Mutations in an antibody Fv modelled against a RelE/ParE family toxin

The target is a type II toxin-antitoxin system RelE/ParE family toxin from Bacteroidota, or possibly one domain of it: MGAYKISKECEIDISEIYEYGIEKFGLKQAQEYLIGLHNLFQTLTENSGIGTDASEFYLTLKRFVYKSHMVFYLQSESGIFIVRTLSQKYGLRTSFDIIISKK

The starting Fv has these heavy (HC) and light (LC) chains, each numbered sequentially: VH: DVQLQESGPGLVKPSQSLSLTCSVTGYSVARRQIWSWIRQFPGNKLEWMGYIDDDGDAAFNPSLKSRFSITRDTSKNQFFLKLNSVTTEDTATYYCTRLGGKKAKGGFWGQGTSVTVSS VL: DIQLTQTTSSLSASLGDRVTISCRASQDIFIFLNWYQQKPDGTVKLLIYYSSMLYSGVPSRFTASGSGRDYSLAISNLEQEDIATYFCQQGLGVPWTFGGGTKLEIK

In silico complex, binder last:
């Protein structure tokens, strides 16, 4: 069974999602949202092919929708690499090349 | 800067209630944040006691059950601990805290106040 | 309850050293791990939140990482002010819990 790793930028994404959720909806709802996100990351390590193609942004990149966010990830032999978790309203101005090169 | 300061009695007799005040400066206690109490026993073990947020969400350590409550007074910018039916096992340093992310400026913890439960 | 274990209760090092403090959770806690510094006078400061995020005003010689059950705090270029006890804390499950602490001394 593989494992997942998270980019530095995605760690920031997740922290911002959590803090926004605490502020808008309260701790319990924010925590449930993050637990669900974590469960999705685990599911992707077991079934990394279920995402849709996102190669227009970076070769072999995949994406998967989680509620109001989009998870962008790469498959690897040791598991998956979670590159970003972005709001679906977010304009996709992220440079995936730079983030992935730091991996 | 945000600062928290505990105040209250340093000595309480067994079976009585412990009441402590956290005075907050530099930030409104009415804002949606996580206001909590943490205590440190002799021997350095830390125990989270509970939190309250601005709209009535609360959680308490089950070990404290119905003995513990948190309340607040937004007009004085304070929140409070009440612990009923204390025993010598409640002897600890008590800290008030503001938990949460990067929006807090200054300290997340008060300086701590020592409370001894003794006859 | 989610238990956090800091197997090293006391650590002695020299000025300028790099040290690593470990924290192991009884279950997967995702990003819900914080690190605190408690000075000898009892003052507690947040160092790291959400597993790896450096709190504002904390020197960059503090770093942290981890996921799942295993987490670590590293301190580079040790200074005299780093004499403290370091605690990990999980915020996933109620009750929120702390590790037993690792006391750092400079010899």
């Amino acid at each position: 069974m593989g494992a997942y790793k998270i980019s530095k930028e995605c760690e920031i994404d997740i922290s911002e999602i959590y803090e926004y959720g605490i502020e808008k909806f309260g701790l319990k709802q924010a925590q449930e949202y993050l637990i669900g996100l974590h469960n999705l990351f685990q599911t992707l390590t077991e079934n990394s092919g279920i995402g849709t193609d996102a190669s227009e942004f970076y070769l072999t990149l995949k994406r998967f929708v989680y509620k109001s966010h989009m998870v962008f990830y790469l498959q690897s032999e040791s598991g998956i690499f979670i590159v970003r978790t972005l709001s679906q309203k977010y304009g996709l101005r992220t440079s995936f090349d730079i983030i992935i090169s730091k991996k | 800067d945000v600062q928290l300061q505990e105040s209250g009695p340093g000595l309480v007799k067994p079976s009585q209630s412990l009441s402590l005040t956290c005075s907050v400066t530099g930030y409104s206690v009415a804002r949606r944040q996580i206001w909590s109490w943490i205590r440190q026993f002799p021997g350095n073990k830390l125990e989270w006691m509970g939190y309250i947020d601005d709209d009535g969400d609360a959680a308490f350590n089950p070990s404290l059950k119905s003995r513990f409550s948190i309340t607040r007074d937004t007009s004085k910018n304070q929140f409070f601990l009440k612990l009923n039916s204390v025993t010598t096992e409640d002897t600890a340093t008590y800290y008030c805290t503001r938990l949460g992310g990067k929006k807090a400026k200054g300290g997340f913890w008060g300086q701590g106040t020592s409370v001894t439960v003794s006859s | 309850d989610i238990q956090l274990t800091q197997t090293t209760s006391s650590l002695s090092a020299s000025l300028g050293d790099r040290v690593t403090i470990s924290c192991r959770a009884s279950q997967d806690i995702f990003i819900f791990l914080n690190w605190y510094q408690q000075k000898p006078d009892g003052t507690v400061k947040l160092l790291i939140y959400y597993s790896s995020m450096l709190y504002s005003g904390v020197p960059s010689r503090f770093t942290a990482s981890g996921s799942g059950r295993d987490y670590s705090l590293a301190i580079s270029n040790l200074e005299q002010e780093d004499i403290a006890t370091y605690f990990c804390q999980q915020g996933l499950g109620v009750p929120w819990t702390f590790g037993g602490g690792t006391k750092l001394e400079i010899k």

All structures and outcomes here are model predictions, untested by experiment.

1. On the matter of HC G101Y with LC F30L/G91I, predicted binding improves over the starting design. HC Tyr101 packs against target Glu19, where glycine made a backbone hydrogen bond. LC Leu30 keeps target Ile14 and Phe41, trading Leu34 and His38 for Tyr4. LC Ile91 retains a backbone hydrogen bond to target Gln31 and adds one to Tyr18. Replacing two glycines may fill space and steady the loops, but no single mutation can be credited. This variant becomes the best design so far.

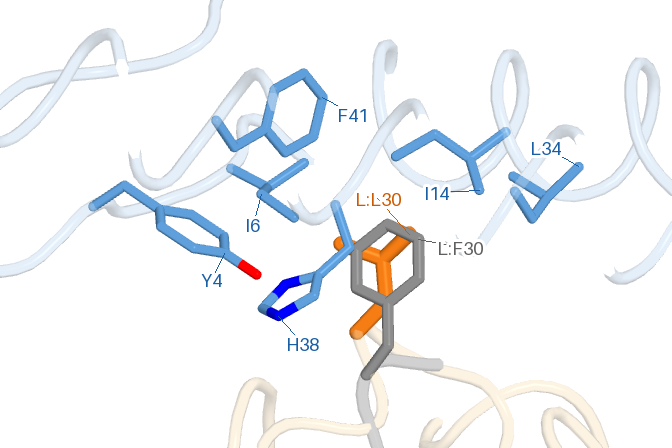
LC F30L near target Tyr4, Ile14 and Phe41, with the old side chain gray, the new one orange and target residues blue. These views use one predicted model apiece and draw its polar contacts as dashes; only those that persist from model to model count as bonds in the text.

2. The bottom line on LC V94S is poorer predicted binding than the best design so far. Valine only grazes target Gln31, and serine makes no lasting contact. Backbone hydrogen bonds from LC Ile91 to target Gln31 and from HC Lys102 to target Glu19 disappear, so the branched valine may help by supporting loop shape. It stays.

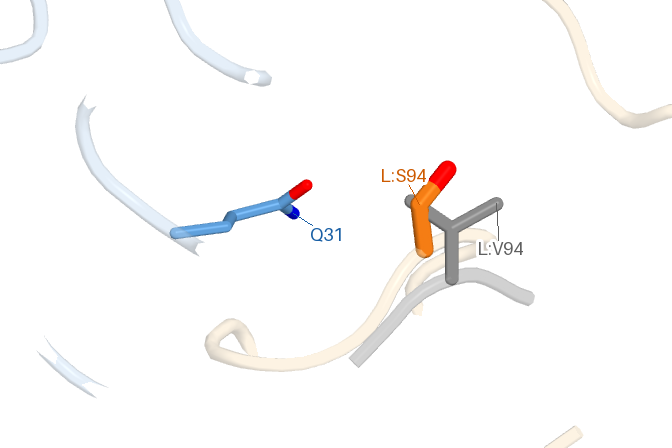
LC V94S beside target Gln31.

3. Once HC R31S/R32T and LC I31L are introduced, the modelled interaction weakens greatly. HC Ser31 loses arginine's faint contact with target Glu23, while HC Thr32 packs on Glu23 instead of Gly26. LC Leu31 leaves target Glu11 and Ile14 for His38. The binder shifts, and LC Asp28 and Leu30 both lose target Tyr4. The cause cannot be assigned to one mutation, and none is kept.

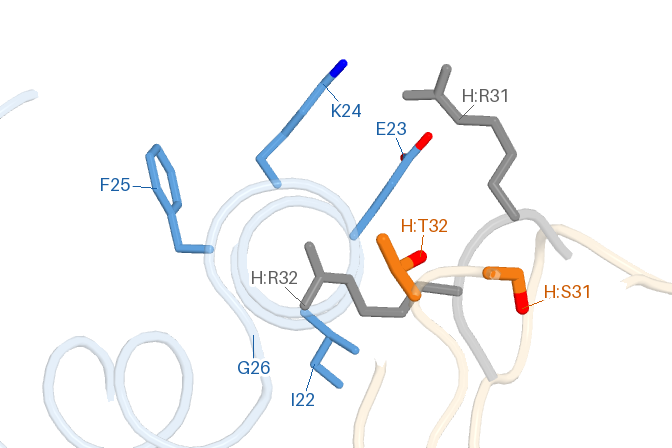
HC R31S/R32T by target residues Ile22 to Gly26.

4. According to the prediction, the variant with HC Y51D and LC F32I/S52G binds far worse than the best design so far. The model cannot place it reliably, so its new contacts are unknown. Previously HC Tyr51 rested on target Leu27, LC Phe32 covered target Ile14, Tyr18 and Leu34, and LC Ser52 hydrogen-bonded to target Glu11. Removing two aromatic rings from hydrophobic surfaces is a plausible cause, and the variant is discarded.

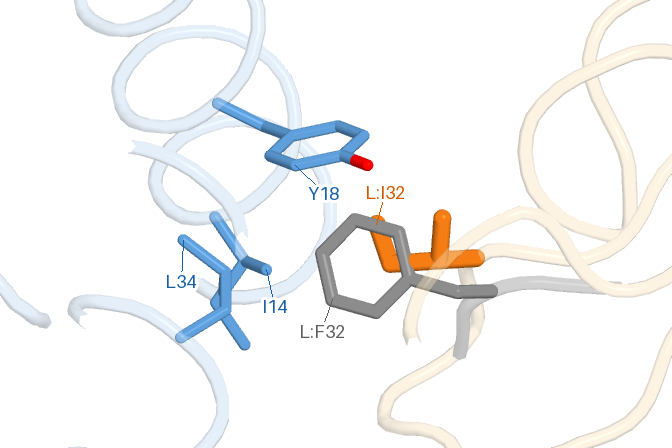
LC F32I with target Ile14, Tyr18 and Leu34.

5. If we introduce HC R32A with LC I31K/Y50S, we see much looser predicted binding. Again no dependable arrangement emerges. The replaced residues all had partners: HC Arg32 met target Gly26, LC Ile31 met target Glu11 and Ile14, and LC Tyr50 lay across target Ser15, Tyr18 and Glu19. Shortening two side chains and charging a hydrophobic one may remove too much packing. All three are reverted.

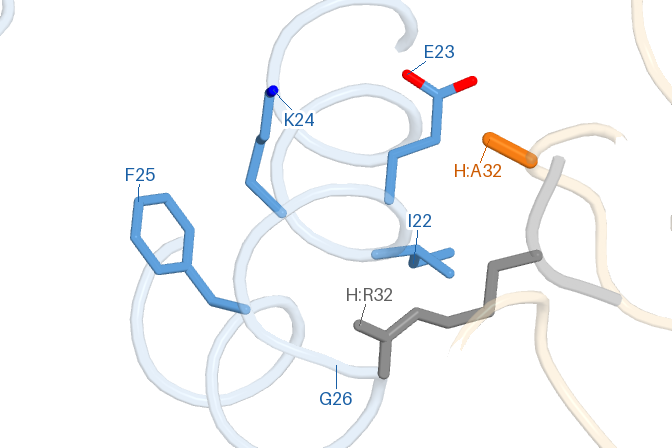
HC R32A by target residues Ile22 to Gly26.

6. Per the model, HC I34Y probably lowers affinity a great deal. Tyrosine touches target Ile22 and Leu27 just as isoleucine does, so its own contacts do not explain the loss. Elsewhere, HC Arg32 leaves target Gly26 and HC Lys102 loses its backbone bond to target Glu19. The larger ring may crowd neighbouring loops, and isoleucine is retained.

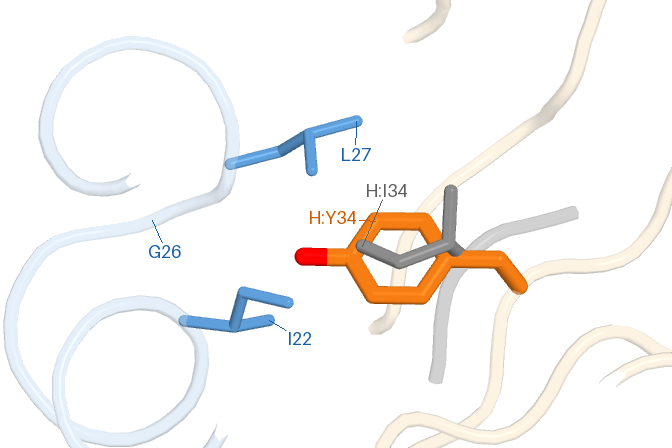
HC I34Y with target Ile22, Gly26 and Leu27.

7. On the matter of LC D28N/I31E/V94I, predicted binding suffers badly. LC Asp28 hydrogen-bonds to target Tyr4 and His38, whereas asparagine holds neither. LC Glu31 abandons target Glu11 and Ile14 and merely brushes His38, perhaps because an acid is unwelcome beside Glu11. LC Ile94 finds no stable partner. The binder moves and gains a salt bridge from HC Asp53 to target Lys28, which evidently does not compensate. The variant is dropped.

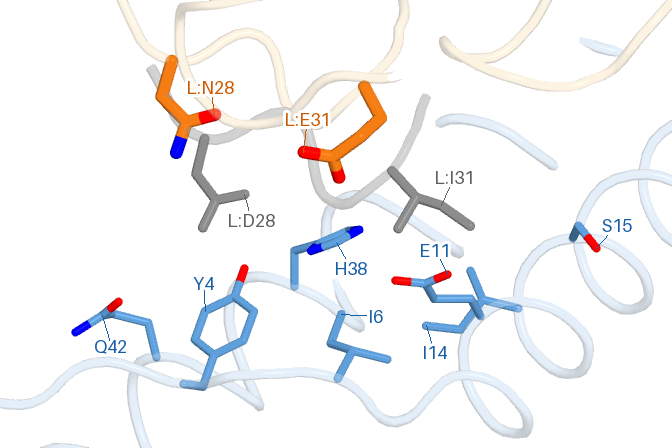
LC D28N/I31E among target Tyr4, Glu11, Ile14 and His38.

8. The bottom line on HC K105E is much poorer predicted binding. Neither residue contacts the target persistently, so there is no direct explanation. The same loop faces target Glu19 and Glu23, however, and HC Lys102 loses its backbone bond to Glu19. Charge reversal may reduce attraction to this acidic patch or alter the loop. Lysine stays.

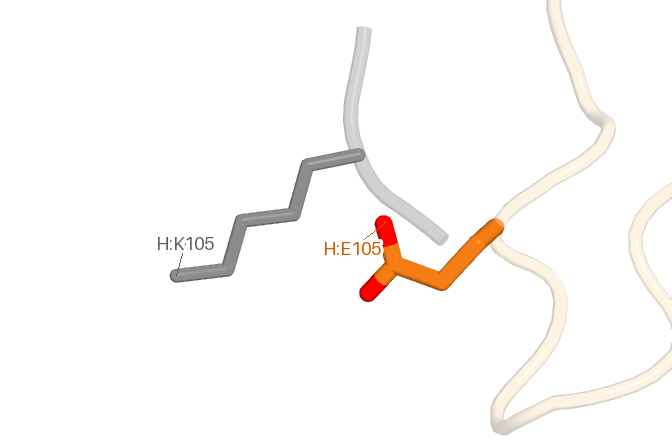
HC K105E, with the old binder overlaid on the new pose and no target residue near enough to draw.

9. Once LC Y50E is introduced, the modelled interaction weakens sharply. Tyrosine packs on target Ser15, Tyr18 and Glu19 and hydrogen-bonds to Glu19. Glutamate bonds to Ser15 instead, loses Tyr18 and brings its negative charge close to that of Glu19. Repulsion and lost aromatic packing are the likely costs, and tyrosine is kept.

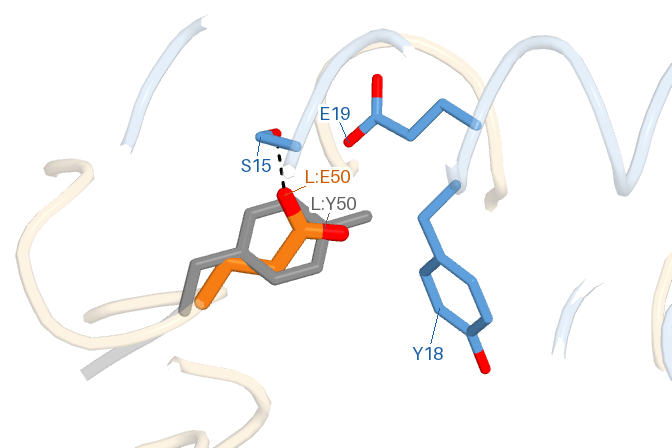
LC Y50E against target Ser15, Tyr18 and Glu19.

10. According to the prediction, the LC W96M variant binds better than the best design so far. Both side chains pack on target Leu27. Nearby, LC Ile91 gains packing on target Tyr18, although LC Leu92 loses its backbone bond to target Gln31 and LC Leu30 leaves target Ile14. The slimmer, flexible methionine may let the loop settle while preserving hydrophobic contact. It joins the mutations of variant 1 in the new best design so far.

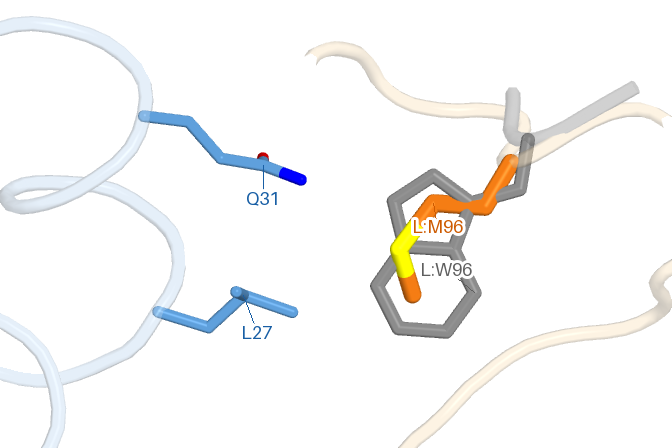
LC W96M with target Leu27 and Gln31.

11. If we introduce HC K103G/K105E with LC M53N, we see looser predicted binding. HC Gly103 exchanges lysine's packing on target Glu23 for a backbone bond to Glu19, HC Glu105 remains without a partner, and LC Asn53 gives up methionine's contact with target Ile12. The loop again loses positive charge near an acidic surface, though the penalty is milder than for HC K105E alone on the earlier design. Nothing is carried forward.

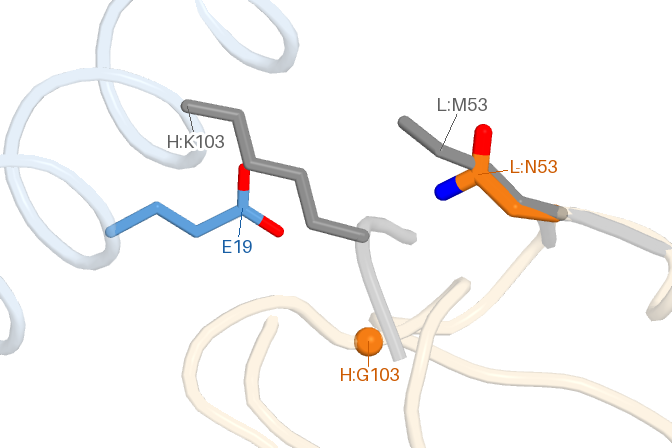
HC K103G and LC M53N with target Glu19, the old binder overlaid on the new pose.

12. Per the model, LC M96E probably lowers affinity severely. Methionine packs against target Leu27, while glutamate only skims Leu27 and Gln31. Contacts from HC Tyr101, Lys102 and Lys103 to target Glu19 and Glu23 also go. Together with variant 10, this suggests that the position needs a hydrophobic side chain more than a large one. Methionine remains.

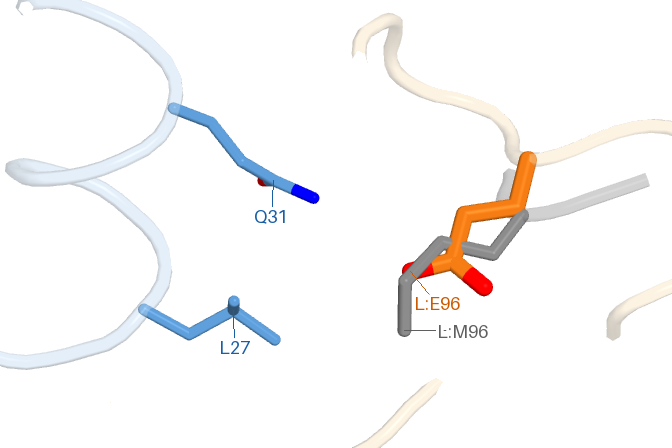
LC M96E with target Leu27 and Gln31.

13. On the matter of HC R32K/I34R/L99Y, predicted binding suffers heavily. HC Lys32 keeps the charge but loses arginine's hydrogen bond to the target Ile22 backbone and its packing on Gly26. HC Arg34 leaves target Leu27 and scarcely reaches Ile22, and HC Tyr99 loses leucine's slight touch on Leu27. As in variant 6, a longer residue at HC 34 may fit poorly, but here its effect is not isolated. The set is rejected.

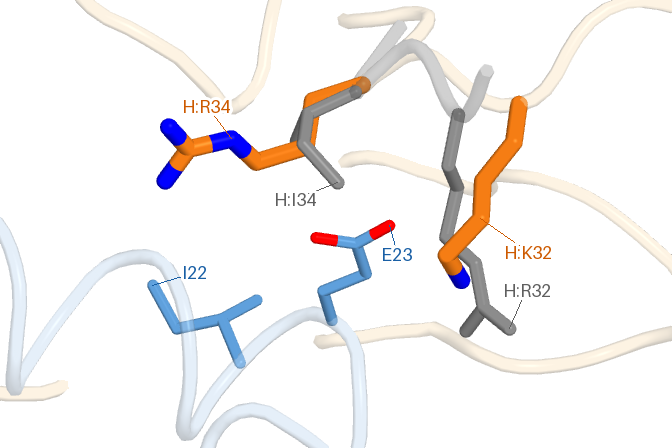
HC R32K/I34R near target Ile22 and Glu23, the old binder overlaid on the new pose.

14. The bottom line on LC M53L is that predicted binding is essentially unaffected. Leucine does not maintain methionine's contact with target Ile12, which suggests that this contact contributes little. HC Arg32 also leaves target Gly26, so that recurring loss need not by itself explain the earlier declines. With no gain, methionine is kept.

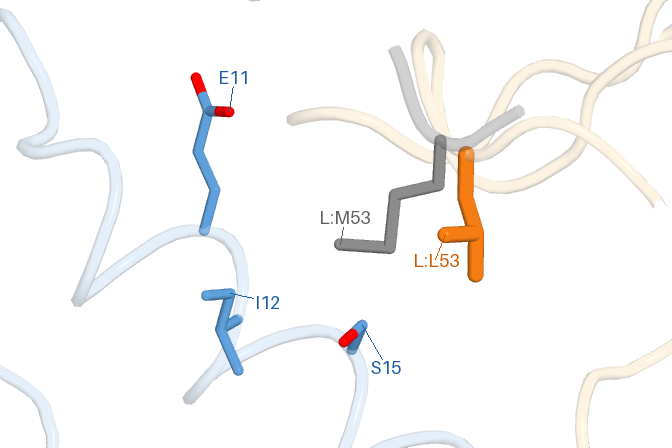
LC M53L near target Glu11, Ile12 and Ser15.

15. Once HC R31N is introduced, the modelled interaction persists about unaltered. Arginine hardly reaches target Glu23, whereas asparagine packs on it and forms hydrogen bonds through both backbone and side chain. These bonds may only replace bonds to water, or offset the loss of a favorable charge. The best design so far stands.

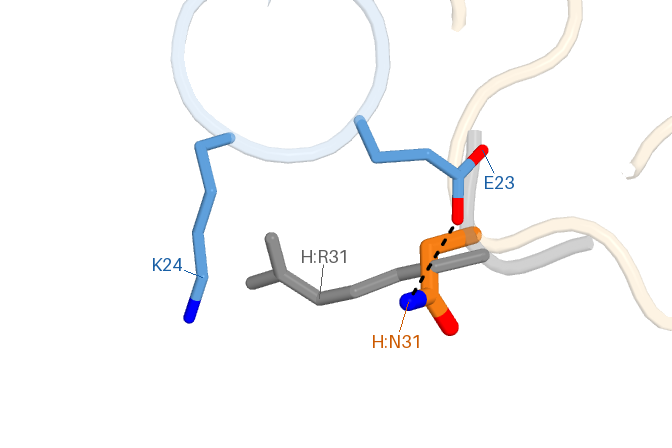
HC R31N beside target Glu23 and Lys24.

16. According to the prediction, the variant with HC L99V and LC L30N/S52T binds worse than the best design so far. LC Leu30 now packs among target Tyr4, Leu34, His38 and Phe41, but asparagine meets only Ile14. HC Val99 and LC Thr52 lose marginal contacts with target Leu27 and Glu11, respectively. A polar amide in a largely hydrophobic site is the likeliest cost, although it is not tested alone. None is adopted.

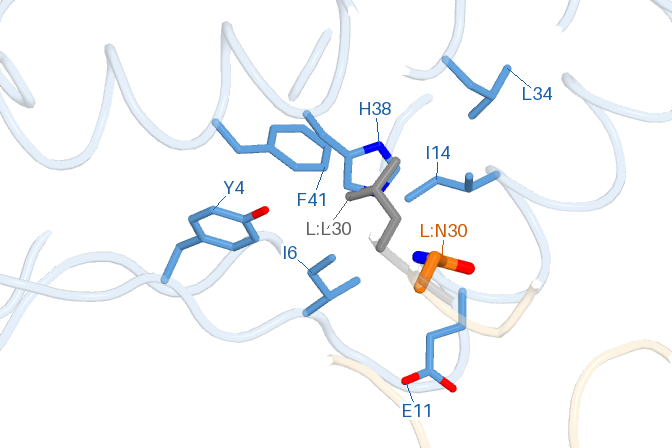
LC L30N among target Tyr4, Ile14, Leu34, His38 and Phe41.

17. If we introduce HC Y51W/D57E/Y101T, we see looser predicted binding. HC Trp51 preserves packing on target Leu27, and HC Glu57 loses faint contacts with target Leu27 and Lys28. HC Thr101 only grazes target Glu19, where tyrosine covered both Glu19 and Ile22. That lost coverage may account for the decline, but the three effects are inseparable. The variant is set aside.

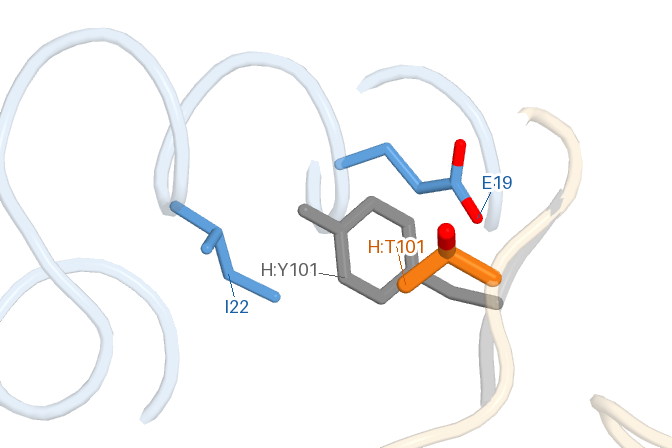
HC Y101T with target Glu19 and Ile22.

The best design overall is variant 10, which carries HC G101Y and LC F30L/G91I/W96M and is predicted to bind far better than the start, with a confidently modelled interface: VH: DVQLQESGPGLVKPSQSLSLTCSVTGYSVARRQIWSWIRQFPGNKLEWMGYIDDDGDAAFNPSLKSRFSITRDTSKNQFFLKLNSVTTEDTATYYCTRLGYKKAKGGFWGQGTSVTVSS VL: DIQLTQTTSSLSASLGDRVTISCRASQDILIFLNWYQQKPDGTVKLLIYYSSMLYSGVPSRFTASGSGRDYSLAISNLEQEDIATYFCQQILGVPMTFGGGTKLEIK

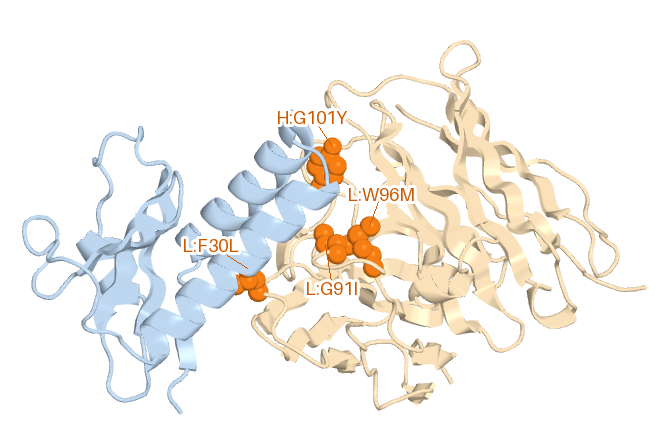
The final complex, with the target pale blue, the binder pale orange and side chains that differ from the start as orange spheres.

The predictions favor well-fitted hydrophobic packing on this largely helical surface. Single mutations give the clearest guidance: methionine at LC 96 and compact isoleucine at HC 34 against target Leu27, tyrosine at LC 50 across target Ser15, Tyr18 and Glu19, and valine over serine at LC 94.

Combined mutations give weaker support to aromatic rings at LC 32, HC 51 and HC 101, facing target Tyr18, Leu27 and Glu19, respectively. They also favor leucine at LC 30 by target Phe41, isoleucine at LC 31 by target Ile14, and isoleucine at LC 91 by target Tyr18. Aspartate at LC 28 supplies hydrogen bonds to target Tyr4 and His38, and arginine at HC 32 supplies one to the target Ile22 backbone.

The predictions favor keeping the HC loop that spans Lys102 to Lys105 positively charged near target Glu19 and Glu23. They argue against acids facing that patch, polar or charged residues at the hydrophobic sites, and extra bulk at HC 34. HC 31 and LC 53 each tolerate a substitution, but neither offers a predicted gain.